# Designing a minibinder for carbon monoxide dehydrogenase subunit G

The target is carbon monoxide dehydrogenase subunit G from Nocardioides.

Target sequence: MPTSTYSFRDRWHVDAPPERVREVLVDVERYVEWWPQVVAVGYLGEGRGLVLCRSALPYTLQLVLTEVLNRPDVLEVGVDGDLEGTVRFELRPEGEGTRLDFAQDVVVPGLLGALSRVARPVLTWNHDRMMRGCVEGLAARLA

Starting binder: MKKRELEEALNAAKVYAFAFKEFSKNPEDIKLLEEIIEALDSGDVEKALKLFEEFERRNKENPSMLEALRRNLRKAARLIRELQ

Folding the sequences together gives this model.
Amino acid sequence: MPTSTYSFRDRWHVDAPPERVREVLVDVERYVEWWPQVVAVGYLGEGRGLVLCRSALPYTLQLVLTEVLNRPDVLEVGVDGDLEGTVRFELRPEGEGTRLDFAQDVVVPGLLGALSRVARPVLTWNHDRMMRGCVEGLAARLA
Amino acid sequence: MKKRELEEALNAAKVYAFAFKEFSKNPEDIKLLEEIIEALDSGDVEKALKLFEEFERRNKENPSMLEALRRNLRKAARLIRELQ
Repeated sequence: MPTSTYSFRDRWHVDAPPERVREVLVDVERYVEWWPQVVAVGYLGEGRGLVLCRSALPYTLQLVLTEVLNRPDVLEVGVDGDLEGTVRFELRPEGEGTRLDFAQDVVVPGLLGALSRVARPVLTWNHDRMMRGCVEGLAARLA
Repeated sequence: MKKRELEEALNAAKVYAFAFKEFSKNPEDIKLLEEIIEALDSGDVEKALKLFEEFERRNKENPSMLEALRRNLRKAARLIRELQ
């Protein structure tokens, strides 16, 4: 059985109404302005975007995101390329802000997948750093 | 259709060229990448491909990104020929 499957779950609070948080999250072309790990983005047509991400690790992830769900309370994209799977945000009112629930279920295909099984703690650490960049950048963008 | 595929390849190529420009510290390479992007914006994919071959001769870092940029440029060039 392959062990290159990765599931991440997180929950954050953002001090902005859900509709404002959603507006930032759906605007993928502006991720380079606030998400430090996103290096380049481009629209490919038909609800798909190319996103290039760099983290603390010395490689660039090449991802194609496909819109799956775009509702006021749920955003979900399919992920292809260096990772394959889904990423989902759920947005709920929380006080005067937003509870942001994150779910990522991906596999790392091919030879990179085989190597990633040996370095799982490093990949988890890298994921955590990328998502800290996202949440802190999102908060600053909405401040 | 082939026009949609061409637009996709051009857009992807520009994303990779922009990423390389953001990574580069060499002014000559930055100018070369800017010329590649400009050629793509004007639809002159053969010029972009020739400029990329020059960039590739001087730059071997990030081979998977180089391959992706090359692949999209070659796909765009092929599609243009098929549409003519």

All structures and effects on binding here are computer predictions, not measurements.

## Helices 1 and 4 against the target's strands

Problem: In the starting binder, our first incumbent, A19 on helix 1 grazes target V39, A40 and L52, while S64 on helix 4 hydrogen-bonds to target Q62. What do the mutations A19V and S64L do?

Solution: Predicted affinity is much lower, and no reliable binding position emerges. Leucine cannot make serine's side-chain hydrogen bond, and valine may crowd the strands. The incumbent stays.

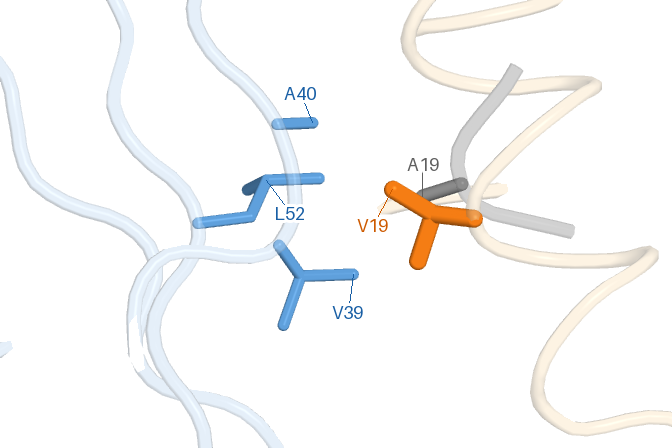
A19V near target V39, A40 and L52, with the old side chain gray, the new one orange and target residues blue. Each close-up shows one of several predicted models, with close polar atoms joined by dashes; the discussion ignores those that don't recur across predictions.

Problem: Binder V15 rests against target A40, V41, L50 and L52, A19 lies near target V39, and A68 brushes target Q62. How does a design with V15A, A19L and A68S fare?

Solution: It is computed to be strongly unfavorable, and its placement is uncertain. Shrinking one side chain while enlarging another a helical turn away may spoil the fit of helix 1.

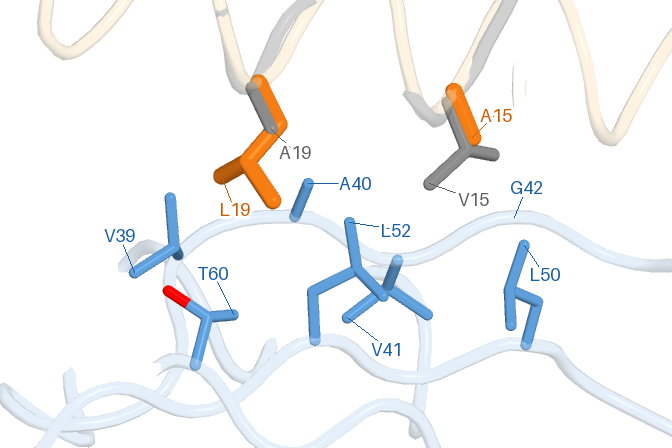
V15A and A19L, overlaid on the incumbent's pose, near target A40, V41, L50 and L52.

Problem: Binder S64 hydrogen-bonds to target Q62, and M65 lies against target T60. What follows from S64T and M65L?

Solution: The pair is predicted to destabilize the complex severely, leaving no dependable arrangement. Both mutations keep the general chemistry but add a branch, so shape may matter at one or both sites.

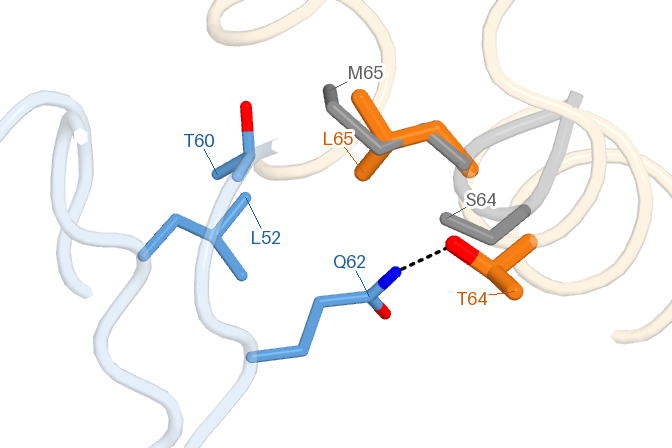
S64T and M65L beside target L52, T60 and Q62.

Problem: Binder R4 forms a salt bridge with target E46, and V15 sits among target A40, V41, L50 and L52. What is the effect of R4F with V15I?

Solution: The predicted effect is strongly negative, with no trustworthy contacts to inspect. Phenylalanine gives up the charge pair, and isoleucine may be too large for its site.

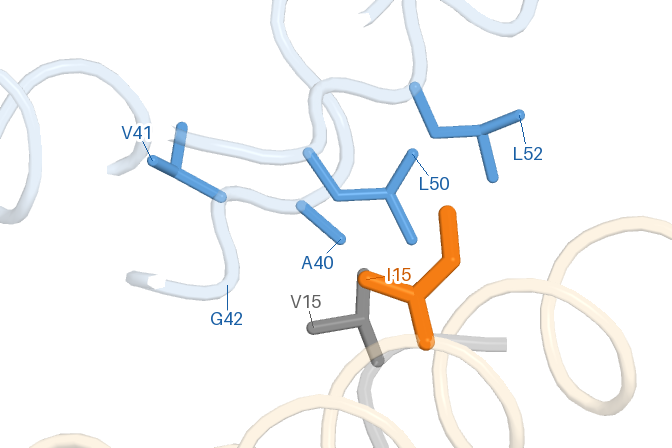
V15I among target A40, V41, G42, L50 and L52.

Problem: Binder N11 hydrogen-bonds to the backbone of target Y43, F23 contacts target V39 and R54, and S64 bonds to target Q62. What happens with N11G, F23M and S64G?

Solution: Predicted affinity is lower. The binder adopts a different pose, with M23 against target Y43, G11 skimming target L52 and G64 lacking a steady partner. Losing the polar anchors may let it shift, and glycine also tends to loosen helices.

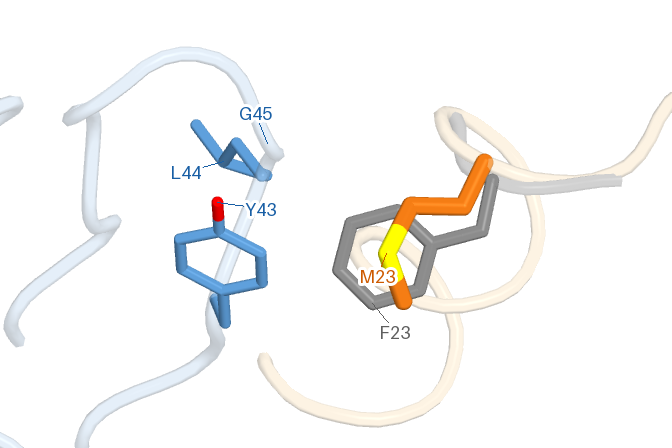
F23M near target Y43, L44 and G45, with the old binder overlaid on the new pose.

Problem: Binder V15 meets target A40, V41, L50 and L52, while F23 meets target V39 and R54. How do V15T and F23M compare with the incumbent?

Solution: Predicted affinity is higher, and this design becomes the incumbent. T15 keeps valine's contacts and adds target G42, M23 rests on target R54, and binder M65 now also reaches target Q62. Threonine has nearly valine's shape, and its hydroxyl may suit the exposed backbone around a glycine. Either mutation could be responsible for the gain.

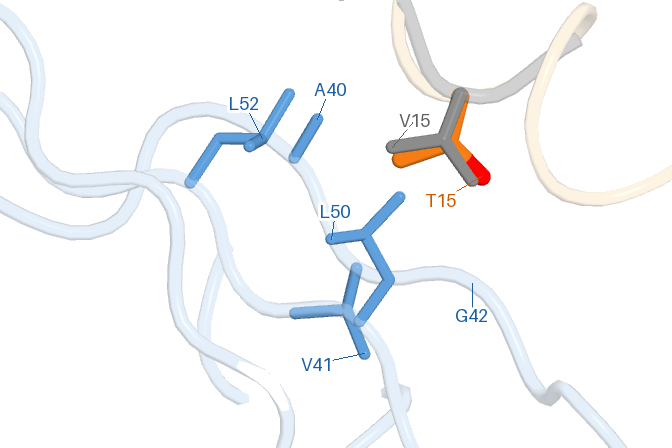
V15T among target A40, V41, G42, L50 and L52.

## The charged edge and the leucine patch

Problem: Binder R4 pairs with target E46, and M65 contacts target T60 and Q62. What do R4Y and M65R do?

Solution: They are computed to be highly unfavorable, and the binder finds no convincing position. Tyrosine cannot form the salt bridge, while arginine may bring charge into a spot better suited to methionine.

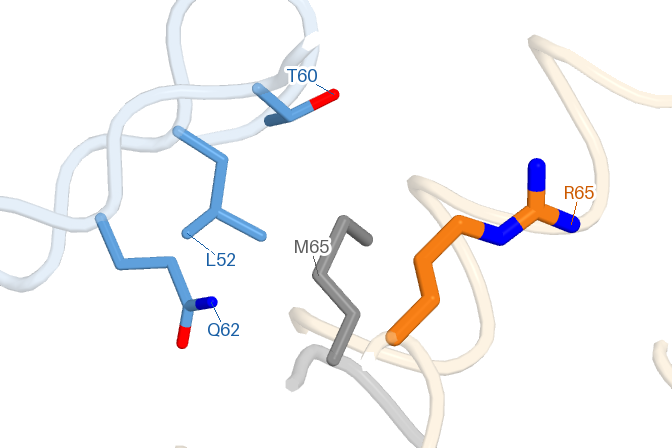
M65R, overlaid on the incumbent's pose, near target L52, T60 and Q62.

Problem: Binder N11 bonds to the backbone of target Y43. Binder Y16 covers target L50 and L52 and hydrogen-bonds to target Q62. What comes of N11Q with Y16I?

Solution: Much lower predicted affinity results, without a well-defined complex. Isoleucine has neither the broad ring nor the hydroxyl of tyrosine, and the longer glutamine may overshoot the backbone.

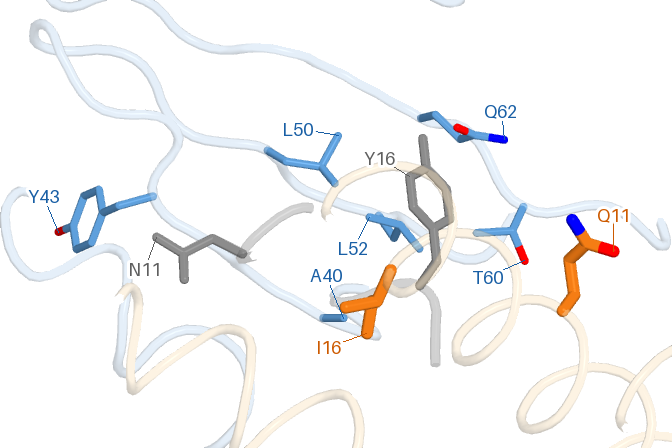
Y16I and N11Q near target Y43, L50, L52 and Q62.

Problem: Binder T15 touches target A40, V41, G42, L50 and L52, A19 grazes target V39, A40 and L52, and S64 bonds to target Q62. How do T15Y, A19V and S64H fare?

Solution: This design is predicted to destabilize the complex greatly, and its docking is unresolved. Every mutation adds bulk, which could hold the helices away from the strands.

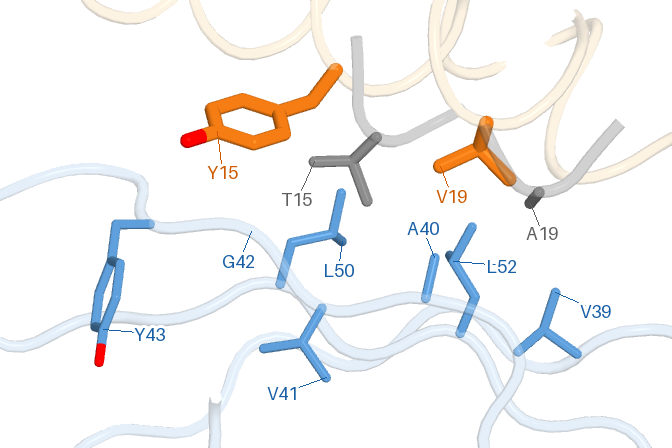
T15Y and A19V facing target V39 through Y43, L50 and L52.

Problem: Binder E8 lies against target L44 and forms a salt bridge with target R48, while M23 contacts target R54. What is expected of E8R and M23N?

Solution: The predicted effect is sharply negative, and no binding mode is credible. Reversing the charge probably repels target R48, and asparagine offers less nonpolar surface than methionine.

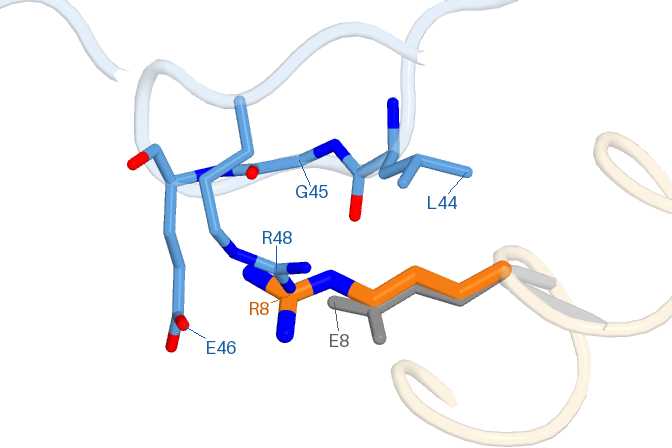
E8R, overlaid on the incumbent's pose, near target L44, E46 and R48.

Problem: Binder R4 pairs with target E46, and Y16 spans target L50, L52 and Q62. Where do R4K and Y16V lead?

Solution: Predicted affinity is far lower, and the interface cannot be placed reliably. Since lysine preserves the charge, the missing tyrosine is the likelier cause, though the two are not tested separately.

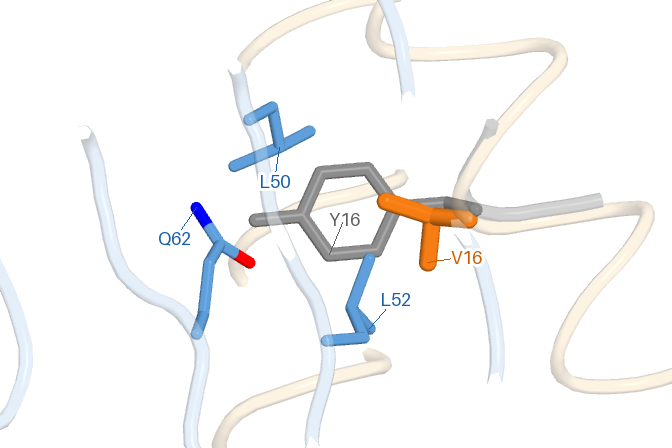
Y16V beside target L50, L52 and Q62.

Problem: Binder E8 reaches target L44 and R48, and A19 sits lightly on target V39, A40 and L52. What do E8D and A19L bring?

Solution: The combination is computed to be very unfavorable, with no settled pose. Aspartate may be too short for the salt bridge, or leucine too large for the gap. Each design that enlarges A19 has fared badly, though always alongside other mutations.

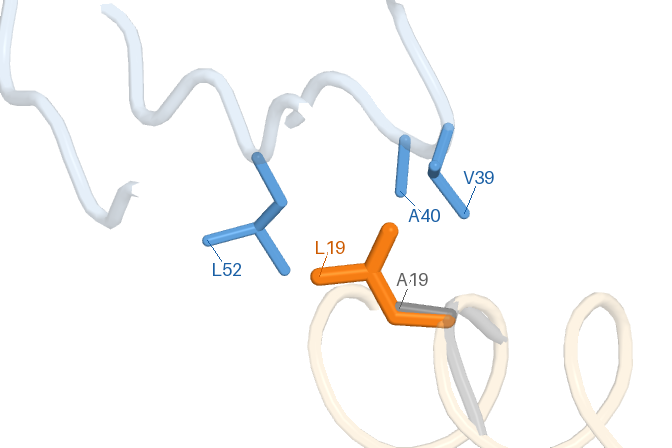
A19L, overlaid on the incumbent's pose, near target V39, A40 and L52.

## Around target V39 and T60

Problem: Binder F18 rests on target A40, E22 rests on target V39, and loop residue N62 just reaches target T60. What is the effect of F18Q, E22N and N62Q?

Solution: They are predicted to stabilize the complex, and join V15T and F23M in a new incumbent. Binder N22 hydrogen-bonds to the backbone of target V39, and binder Q62 to target T60, while Q18 only brushes target V39 and A40. Binder M23 also gains contact with target V39, and M65 with target L52. Amides of suitable reach may seat the binder more closely, but no single mutation can be credited.

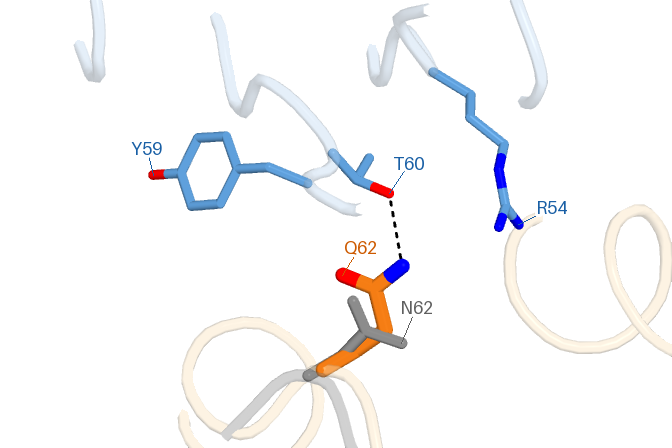
Binder N62Q near target R54, Y59 and T60.

Problem: Binder N11 bonds to the backbone of target Y43, Y16 covers target L50, L52 and Q62, and M65 meets target L52, T60 and Q62. How do N11I, Y16L and M65N perform?

Solution: A large negative effect is predicted, and the binder's position becomes doubtful. The first two mutations remove hydrogen-bonding groups and the third shortens a nonpolar side chain, so any could contribute.

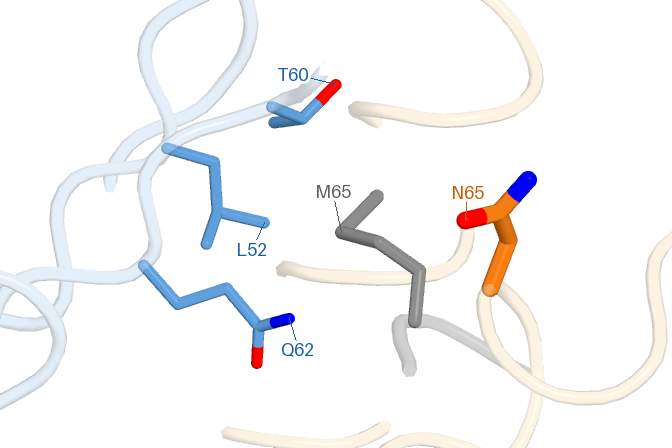
M65N, overlaid on the incumbent's pose, near target L52, T60 and Q62.

## Around target L52 and beyond the interface

Problem: Binder A12 skims target L44 and L50, A19 now sits against target L52, and L69 has no steady target partner. What happens with A12I, A19G and L69M?

Solution: Predicted affinity is about the same, so the incumbent stays. I12 contacts target L44, G19 only grazes the strands, and M69 remains unengaged. The binder loses R4's salt bridge to target E46, E8's contact with target L44 and M65's with target L52. Gains and losses may cancel.

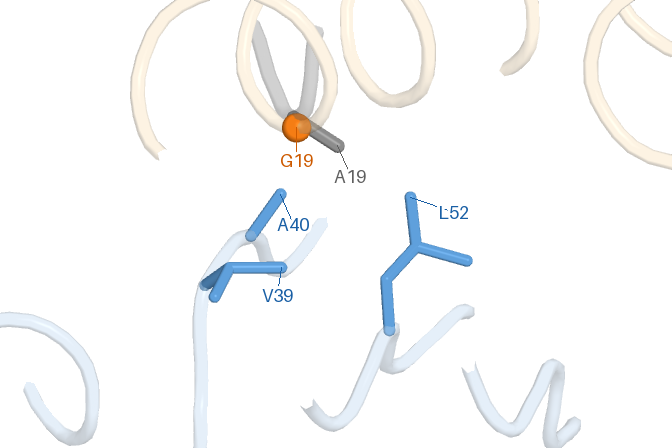
A19G near target V39, A40 and L52.

Problem: Binder A19 contacts target L52, while K47 on helix 3 makes no lasting target contact. What do A19G and K47R do?

Solution: The predicted effect is roughly neutral, and neither is kept. G19 touches the target lightly and R47 stays unengaged. Binder M65 loses target L52, while R4 gains packing against target E46. Alanine's methyl group seems dispensable here.

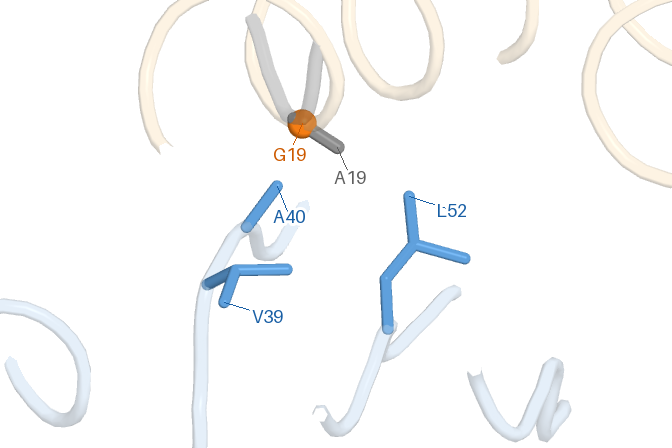
A19G facing target V39, A40 and L52.

Problem: Binder A19 and M65 share target L52, and M65 also meets target T60 and Q62. What follows from A19G with M65K?

Solution: This pair is predicted to destabilize the complex markedly. K65 retains only target T60, G19 again grazes the strands, and binder S64 loses its hydrogen bond to target Q62. Because A19G was tolerated in the preceding designs, M65K is the probable cause. A charged tip likely suits the surface around target L52 poorly.

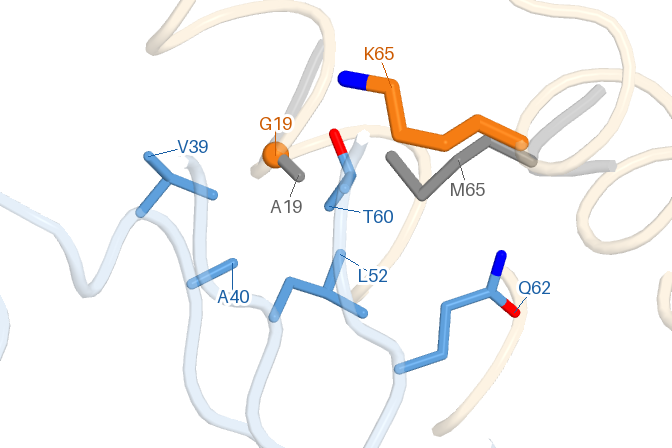
M65K and A19G near target V39, A40, L52, T60 and Q62.

Problem: Neither binder E34 on helix 2 nor K47 on helix 3 steadily touches the target. How does a design with E34Q and K47R fare?

Solution: It is computed to be essentially neutral, and the incumbent remains. Neither new side chain engages the target, which probably explains the result.

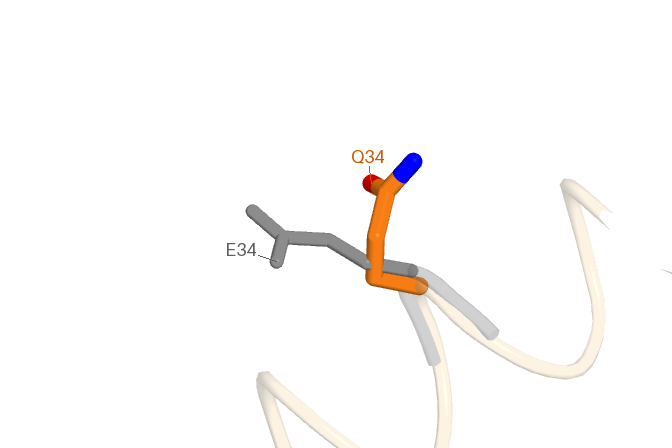
E34Q, with no target residue close enough to be drawn.

## What the target wants from a binder

The best design overall carries V15T, F18Q, E22N, F23M and N62Q. Its predicted affinity is higher than the starting binder's, and its interface is modelled with confidence.

Final binder: MKKRELEEALNAAKTYAQAFKNMSKNPEDIKLLEEIIEALDSGDVEKALKLFEEFERRNKEQPSMLEALRRNLRKAARLIRELQ

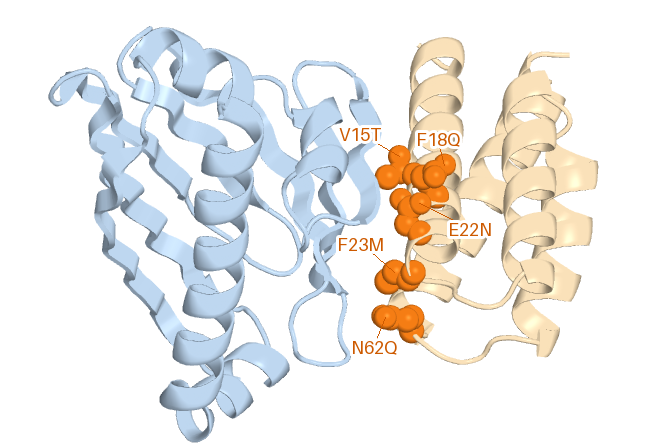
The final complex, with the target pale blue, the binder pale orange and side chains that differ from the start as orange spheres.

The predictions favor a close fit over target L50 and L52: a compact threonine at binder position 15, tyrosine at 16, a small alanine or glycine at 19, and a flexible, uncharged methionine at 65. Methionine at 23 extends the packing to target V39 and R54.

Around this core, they favor polar side chains of the proper reach. Binder N11 and N22 bond to the target backbone at Y43 and V39, binder Q62 to target T60, and binder S64 to target Q62. At the edge, binder E8 and R4 complement target R48 and E46, although one design loses the R4 bridge at little net predicted cost.

The predictions argue against added bulk at binder positions 15, 19 and 64, aliphatic replacements for Y16, charge at 65, and reversing or shortening E8. Because the mutations come in groups, these preferences for individual positions remain inferences.